Mutating a minibinder against an Alteromonadaceae carrier domain-containing protein

The target was a carrier domain-containing protein from Alteromonadaceae, possibly a single domain of it.

Target sequence: MEYNQQLKNVLSEILNIDTSNFMHSTKLLGELSELDSMSIVLLLIEIEKRFSLEIDIADLEAKHFETFGNLASFIKNPLTV

Starting binder sequence: SEKELKETKEKIKRAVRAAFPIPPDEKGEPPERFIEGLSKKYPDVPKEDIREFFYEGLEEFFENNPVLVAKNPYLQELEKELEKYKKEKGLIN

Modelled complex:
């Protein structure tokens, strides 16, 4: 399954929204009222599970949630210094 | 099993520490909202263990981010809830 489609599925499941028309430019943080502190906690847990990642606070920034494209790119290249 | 519970504890603690520096614009949820959501995600983990894991993660966030907490009334309310939880558990006076 493609990373983008799998991420759309995770977002749809956690936020209970339709993500079928999401594009790289689709705004997330600040645009989706469903994306709040609680949903971010649940989303991070599910992303770690679905993508076999370990996400740490040092690697994650608010910019990663600005758009769908930013989040998708972070998941594909989670390693940062 | 103890291994599965320990893994769940660490996942919850990491998620809490990562999420709280990313504030949603206008919302702050009470602790019970988070605990209920997490309990649904992990239905085979007792809710009281979920609560413990959540508050341990929150405490670590506060320890690592004192300046952010000092500037954010919602986080200050969460700090009061953590203190209340610890008093109820006999961890502090």
């Amino acid at each position: 399954m493609e990373y983008n489609q799998q991420l759309k599925n995770v977002l749809s499941e956690i936020l209970n929204i339709d993500t079928s028309n999401f594009m790289h430019s689709t705004k997330l943080l600040g645009e989706l009222s469903e994306l709040d502190s609680m949903s971010i906690v649940l989303l991070l847990i599910e992303i770690e599970k679905r993508f076999s990642l370990e996400i740490d606070i040092a690697d994650l920034e608010a910019k990663h949630f600005e758009t769908f494209g930013n989040l998708a790119s972070f998941i594909k290249n989670p390693l940062t210094v | 099993s103890e291994k599965e519970l320990k893994e769940t504890k660490e996942k919850i603690k990491r998620a809490v520490r990562a999420a709280f520096p990313i504030p949603p614009d206008e919302k702050g949820e009470p602790p019970e909202r988070f605990i209920e959501g997490l309990s649904k995600k992990y239905p085979d983990v007792p809710k009281e263990d979920i609560r413990e894991f959540f508050y341990e993660g929150l405490e670590e966030f506060f320890e690592n981010n004192p300046v952010l907490v000092a500037k954010n009334p919602y986080l200050q309310e969460l700090e009061k809830e953590l203190e209340k939880y610890k008093k109820e558990k006999g961890l502090i006076n």

All structures, and all judgments of whether a mutation raised, lowered or preserved binding, were computed rather than measured.

Step 1 was G37F, in the binder's second helix, and our calculations indicated that it disfavored complex formation. Neither the starting design nor the variant could be placed reliably on the target, so no contact explained the cost of replacing glycine with a large aromatic ring. The starting design remained the parent.

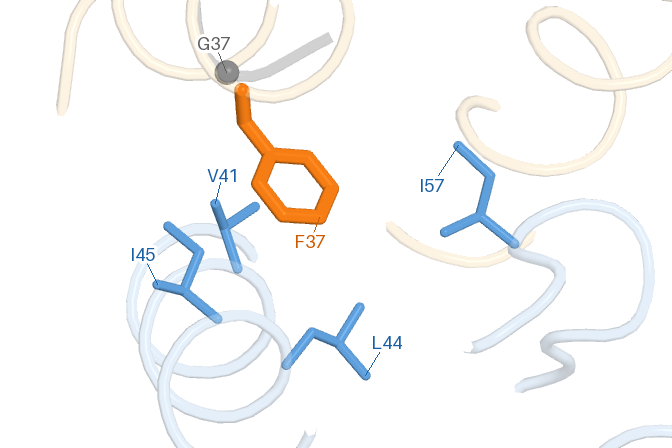
G37F near target Val41, Leu44, Ile45 and Ile57, with the old binder laid onto the new pose; in close-ups the old side chain is gray, the new one orange and target residues blue. The close-ups each come from a single predicted structure, whose polar contacts are dashed; the text follows the consensus of the predictions, so the two can differ.

Step 2 introduced A15R in the first helix, and predicted binding appeared diminished. A small nonpolar side chain had become long and charged, but the binding mode was uncertain both before and after, leaving the cause open. The mutation was dropped.

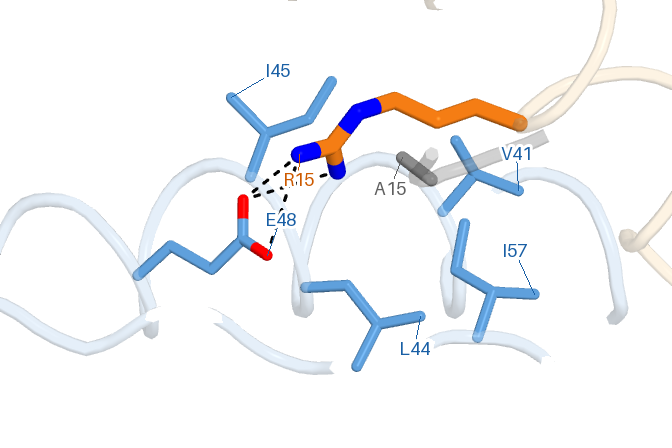
A15R with target Val41, Leu44, Ile45, Glu48 and Ile57.

Evaluating F62L in step 3 suggested better binding. The binder now had a defined pose, although Leu62, in the third helix, made no consistent contact with the target. The benefit was presumably indirect, perhaps through the packing of the binder's own helices. This variant became the parent.

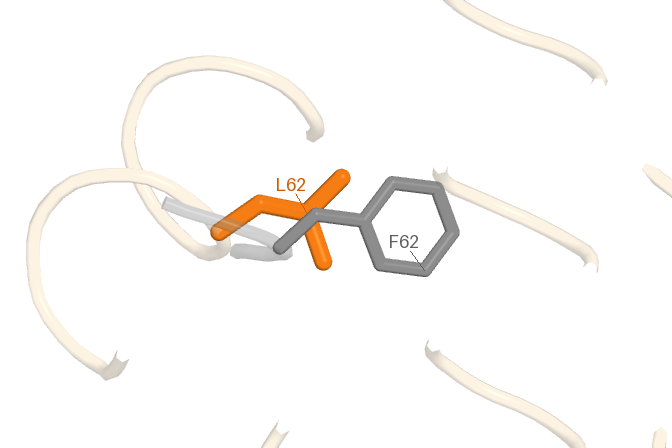
F62L, with no target residue close enough to be drawn.

With A18I/A19G in place in step 4, the binder was predicted to underperform the parent. In the first helix, Ala18 had rested against target Ile57, and Ala19 against target Ile40 and Val41. The variant had no reliable pose and was discarded. Glycine removes a packing methyl group and tends to destabilize helices, while isoleucine adds a branch near the backbone, so either could have been responsible.

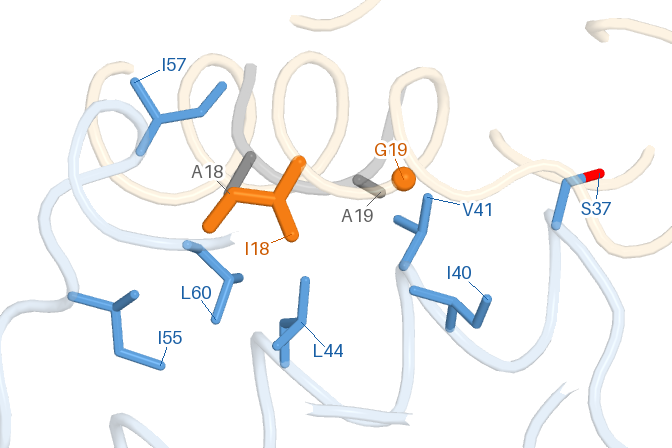
A18I/A19G with target Ser37, Ile40, Val41, Leu44, Ile55, Ile57 and Leu60.

Step 5, F34K, likely made the binder much looser than the parent. Phe34, in the second helix, had covered target Ser37, Met38 and Val41, and with lysine there the binder could no longer be placed with confidence. This largely nonpolar patch probably needed the broad face of the ring and offered nothing to balance a charge. Phe34 was kept.

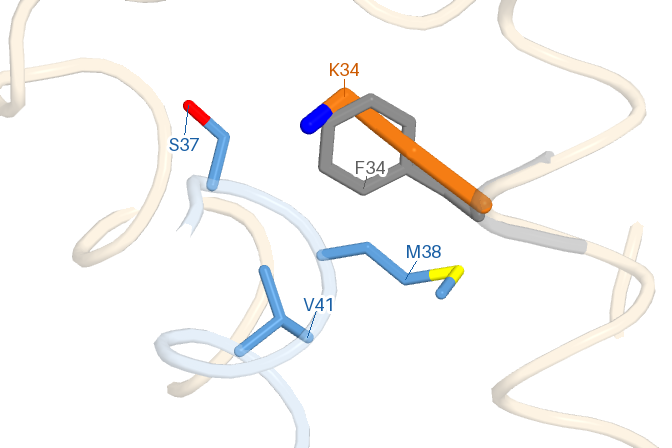
F34K near target Ser37, Met38 and Val41, with the variant laid onto the parent's pose.

For A18Y in step 6, predicted binding deteriorated relative to the parent. Ala18 had lain against target Ile57, whereas the tyrosine variant had no dependable pose. A wide, rigid ring may have fitted poorly beside Ile57, although a more slender side chain was not ruled out. The parent was unchanged.

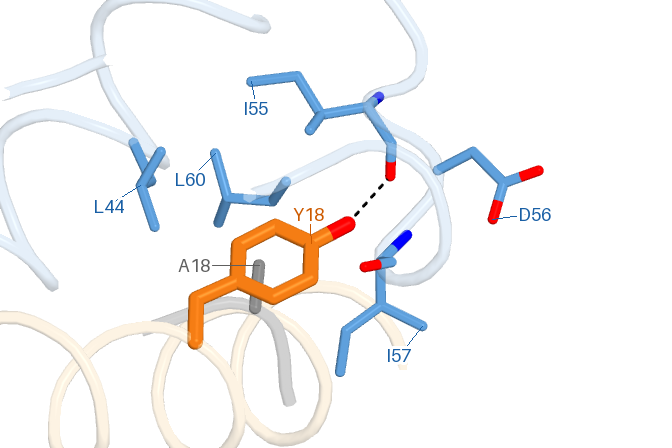
A18Y with target Leu44, Ile55, Asp56, Ile57 and Leu60.

Step 7 tested I12Y, which our calculations indicated was unfavorable to complex formation. Ile12, in the first helix, had only grazed target Ile45, and the variant's pose was uncertain. So faint a contact did not readily explain the loss, and tyrosine may instead have disturbed the binder's own packing. It was not retained.

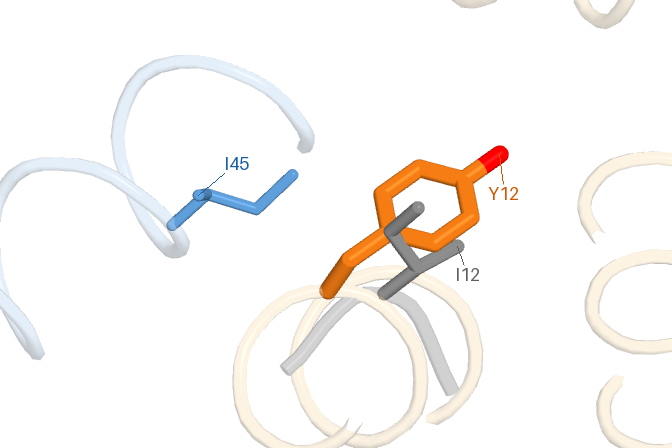
I12Y with target Ile45.

In the presence of A18R/A19T/I22A/D25E, step 8, modelled binding appeared greatly diminished. Besides the contacts of Ala18 and Ala19, the parent had Ile22 nestled among target Ile40, Leu60, Ala62 and Phe65, and the loop residue Asp25 hydrogen-bonded to target Ser37, including its backbone. The variant lacked a reliable pose and was rejected. Shortening Ile22 plausibly emptied a hydrophobic pocket, but its effect could not be separated from the others.

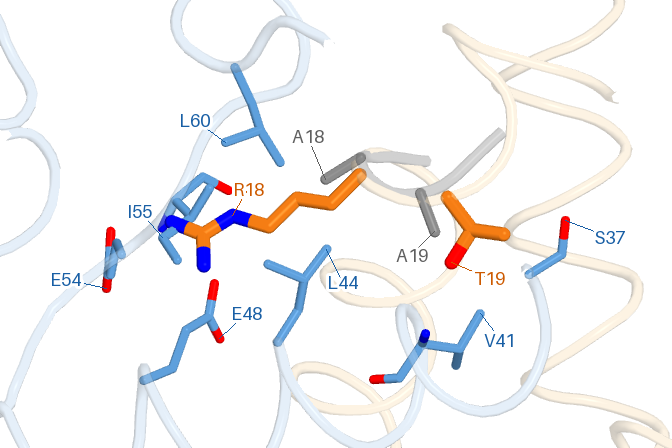
A18R and A19T near target Ser37, Val41, Leu44, Glu48, Glu54, Ile55 and Leu60, with the variant laid onto the parent's pose.

Evaluating P23M in step 9 suggested much better binding. Pro23, in the loop after the first helix, had only brushed target Leu29, while Met23 packed against target Ser37. The gain came even though binder Asp25 lost a hydrogen bond to Ser37. Methionine's reach and flexibility may have let the loop lie more snugly on the target, and removing proline may also have freed the backbone. P23M was carried forward.

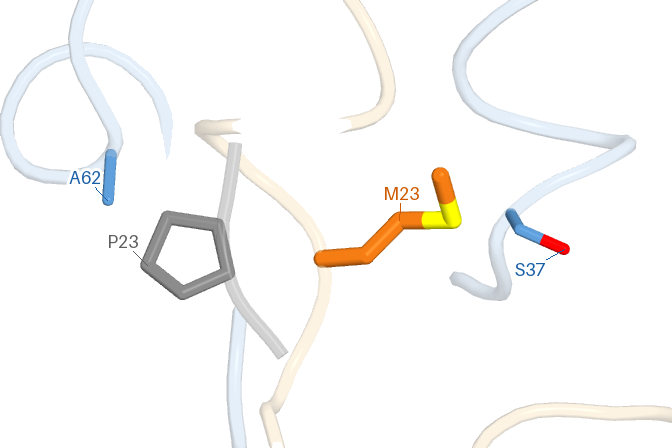
P23M with target Ser37 and Ala62.

With R14A/A15I/F34Y/K41R in step 10, the binder was predicted to fall far short of the parent. Arg14 had formed a salt bridge with target Glu48 and a hydrogen bond to the backbone of target Ile55. Ala15 had packed against target Val41 and Ile45, Phe34 against its patch around Met38, and Lys41 against target Leu42. No trustworthy pose remained. Losing arginine's polar contacts and crowding the site of Ala15 were both plausible causes, though neither was isolated. None of the mutations was kept.

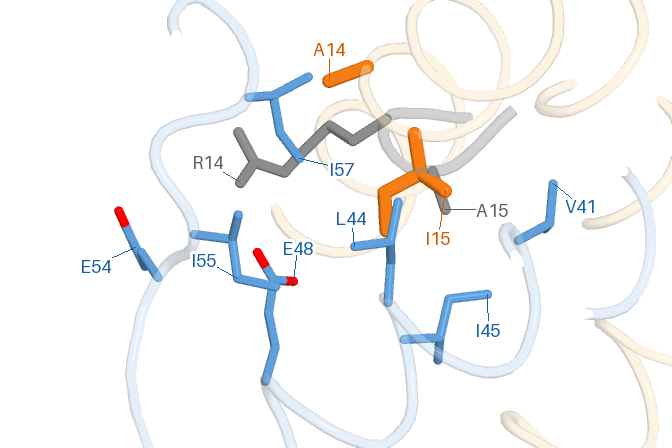
A15I and R14A with target Val41, Leu44, Ile45, Glu48, Glu54, Ile55 and Ile57.

A19I/I22L/M23G/F34I, step 11, likely produced a far looser binder. Ala19 had lightly touched target Ser37, Ile40 and Val41, and Ile22 had sat against target Ile40, Leu60 and Phe65. The set also removed the Met23 side chain from target Ser37 and replaced the ring of Phe34. Although the substitutions were all nonpolar, the pose became uncertain, suggesting that shape mattered as well as hydrophobicity. The parent was retained.

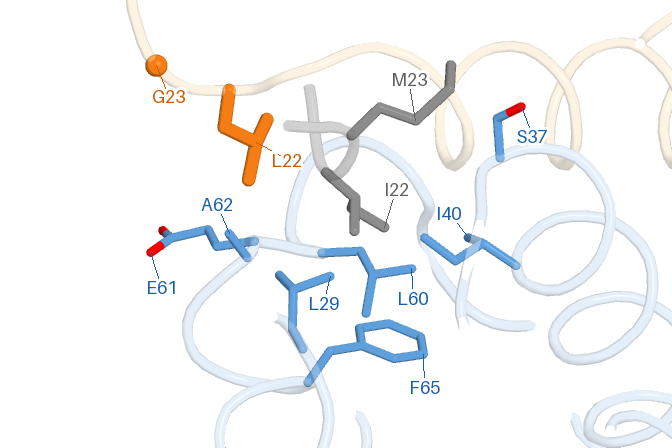
I22L and M23G near target Leu29, Ser37, Ile40, Leu60, Glu61, Ala62 and Phe65, with the variant laid onto the parent's pose.

For R17D/A18V/I22Q/L38Y in step 12, computed binding deteriorated sharply. In the parent, Arg17 had skimmed target Ile57, Ala18 had packed against it, Ile22 had occupied its pocket and Leu38 had met target Val41. The variant could not be placed reliably and was set aside. Glutamine's polar amide would be expected to suit the pocket of Ile22 poorly, but the accompanying mutations could also have contributed.

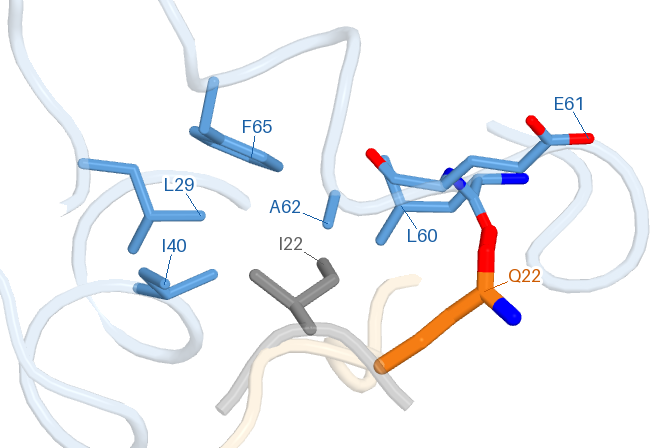
I22Q with target Leu29, Ile40, Leu60, Glu61, Ala62 and Phe65.

Our calculations indicated that P21K/P46K, step 13, favored complex formation. Pro21, near the end of the first helix, had made only glancing contact with target Ala62. Lys21 hydrogen-bonded to the backbone of target Ile57, Ala58 and Leu60, a fitting role for an amino group that can donate to exposed carbonyl oxygens. Binder position 46, in a loop, had no lasting target contact before or after. The contacts therefore pointed to Lys21, though it was not tested alone. Both mutations entered the parent.

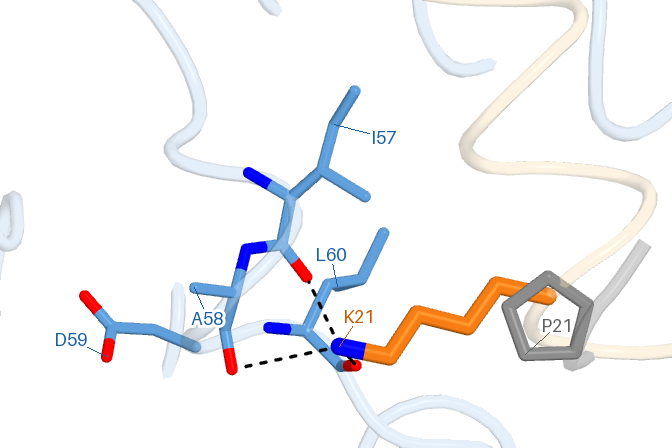
P21K with target Ile57, Ala58, Asp59 and Leu60.

Step 14 combined A15G/E26D/R33E/K41V, and predicted binding appeared diminished. Ala15 had packed against target Val41 and Ile45, whereas glycine only grazed Val41 and Leu44. Glu33 kept little of the contact between Arg33 and target Met38. Replacing Lys41 gave up packing on target Ile45 and a salt bridge with target Glu46, leaving valine just brushing Leu42. Binder Arg17 also left target Ile57.

There were gains too. Asp26, unlike Glu26, reached the target and hydrogen-bonded to the Ser37 backbone, though close to the like charge of target Asp36. Binder Lys27 paired with Asp36 and bonded to the backbone of target Ser33. These loop contacts apparently did not offset the losses along the helices, and the set was dropped.

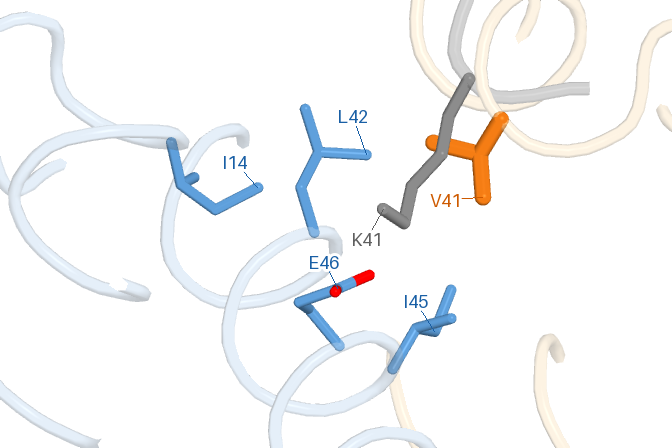
K41V with target Ile14, Leu42, Ile45 and Glu46.

Step 15 applied F34K to the current parent, and the calculation suggested much poorer binding. Lys34 hydrogen-bonded to target Ser37 and still packed against Ser37 and Met38, but it lost the ring's contact with Val41. A hydrogen bond seemed a poor exchange for that nonpolar coverage, so Phe34 stayed.

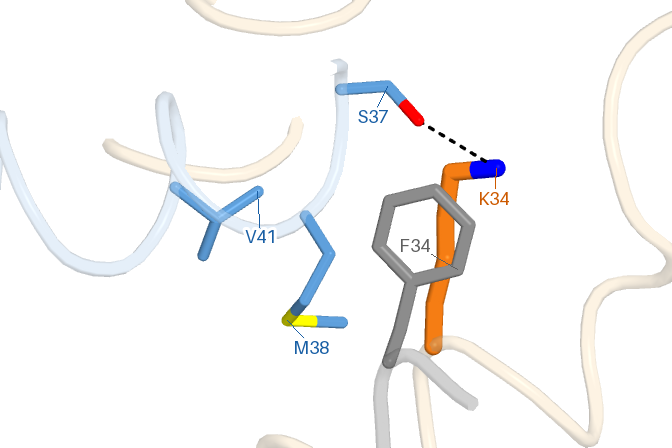
F34K with target Ser37, Met38 and Val41.

With E26D alone in step 16, the binder was predicted to roughly match the parent. Glu26 had made no persistent target contact, whereas Asp26 packed against target Ser37 and hydrogen-bonded to it, backbone included. Binder Ile22 also picked up target Leu29. The added contacts brought no clear benefit, perhaps because exposed polar groups bond about as well to water. The parent kept Glu26.

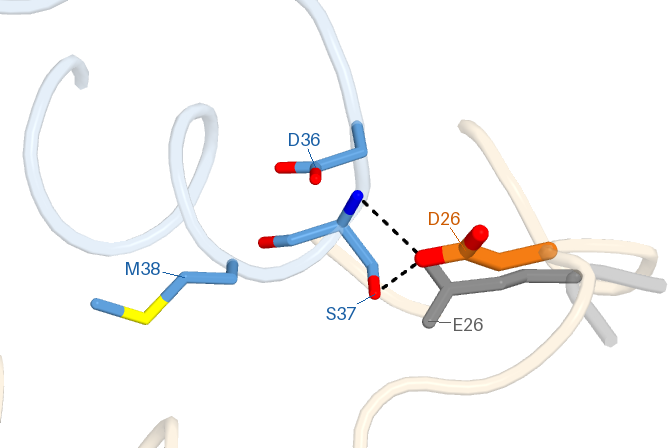
E26D with target Asp36, Ser37 and Met38.

Step 17, A18K/E26D/E29P/G37V, likely made the binder tighter than the parent. Where Ala18 had met only target Ile57, Lys18 ran along Leu44, Ile55, Ile57 and Leu60, formed a salt bridge with Glu48 and hydrogen-bonded to the Ile55 backbone. Its slim hydrocarbon chain and charged tip appeared to suit a nonpolar surface with a polar rim, as tyrosine had not.

In the loop, Glu29 had sat near the like-charged target Asp36, while Pro29 packed against target Met38. Gly37 had hardly reached target Leu42, while Val37 packed against both Met38 and Leu42. Elsewhere, binder Phe20 gained target Ser37 and Ile22 gained target Glu61, Arg14 drew away from target Glu54 and Ile57, and Lys21 traded its bond to Ala58 for packing on Ile57. Asp26 made no steady contact and had been about neutral alone, so the gain probably lay among the other mutations. The whole set was carried forward.

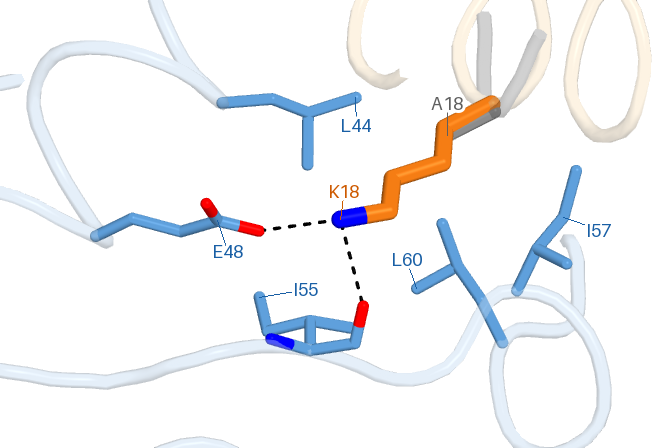
A18K with target Leu44, Glu48, Ile55, Ile57 and Leu60.

For A15G alone in step 18, predicted binding deteriorated greatly. Ala15 had packed against target Ile45, but glycine only skimmed Val41, Leu44 and Ile45. Binder Arg17 also lost target Ile57, and binder Tyr42 lost Ile45. The methyl group probably both filled a small space and steadied the helix, which would explain why its removal was felt beyond the site. Ala15 was kept.

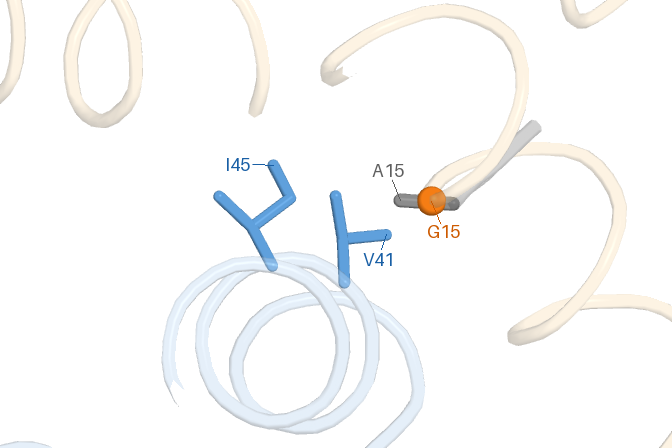
A15G with target Val41 and Ile45.

Our calculations indicated that K18A/F34K, step 19, strongly disfavored complex formation. Ala18 lacked the salt bridge and backbone hydrogen bond of Lys18 and only lightly touched target Leu44, Ile57 and Leu60. Lys34 again bonded to target Ser37 and packed against Met38 but missed Val41. Binder Arg14 returned to target Glu54 and Ile57, while several contacts made in step 17 disappeared. Since F34K alone had been very costly in earlier parents, the share due to K18A was unknown. The pair was rejected.

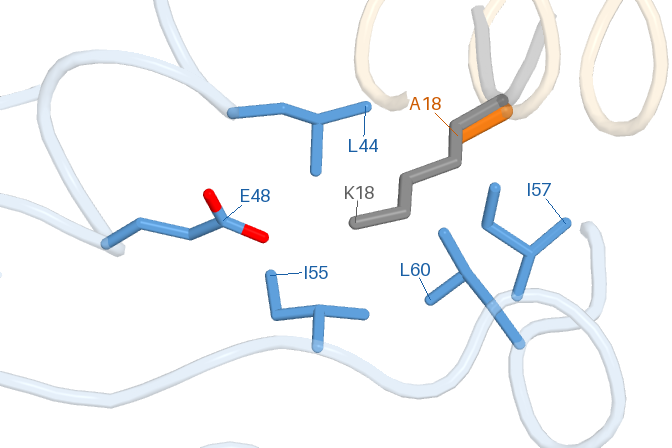
K18A with target Leu44, Glu48, Ile55, Ile57 and Leu60.

The best design was the one from step 17, carrying A18K/P21K/P23M/E26D/E29P/G37V/P46K/F62L. It was predicted to bind far better than the starting design, with a confidently modelled interface.

Final binder sequence: SEKELKETKEKIKRAVRKAFKIMPDDKGPPPERFIEVLSKKYPDVKKEDIREFFYEGLEEFLENNPVLVAKNPYLQELEKELEKYKKEKGLIN

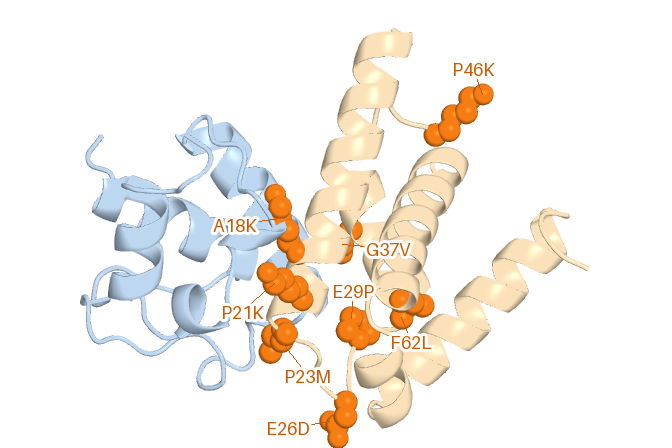
The whole final complex, with the target pale blue, the binder pale orange and side chains that differ from the start shown as orange spheres.

Overall, the predictions favored close nonpolar packing along the target helix running from Ser37 to Glu48. The best-supported choices, each tested by single mutations, were alanine at binder position 15 against target Ile45, phenylalanine at 34 over target Ser37, Met38 and Val41, and methionine at 23, which finally lay against target Leu29, Leu35, Asp36 and Ile40. Leucine at 62 helped from outside the interface. With less direct evidence, the models favored Ile22 in the pocket lined by target Ile40, Leu60, Ala62 and Phe65, and compact nonpolar residues at binder positions 16, 19, 29 and 37.

At the rim, the favored design used lysines, whose chains can pack while their tips make polar contacts: Lys18 to target Glu48 and the Ile55 backbone, Lys21 to the backbone of target Ile57 and Leu60, and Lys41 to target Glu46. The predictions argued against glycine or arginine at binder position 15, lysine at 34, and aromatic rings at 12, 18 and 37, although arginine at 15 and phenylalanine at 37 were judged without a reliable pose. Extra hydrogen bonds to target Ser37 brought no clear predicted gain and did not make up for lost hydrophobic packing.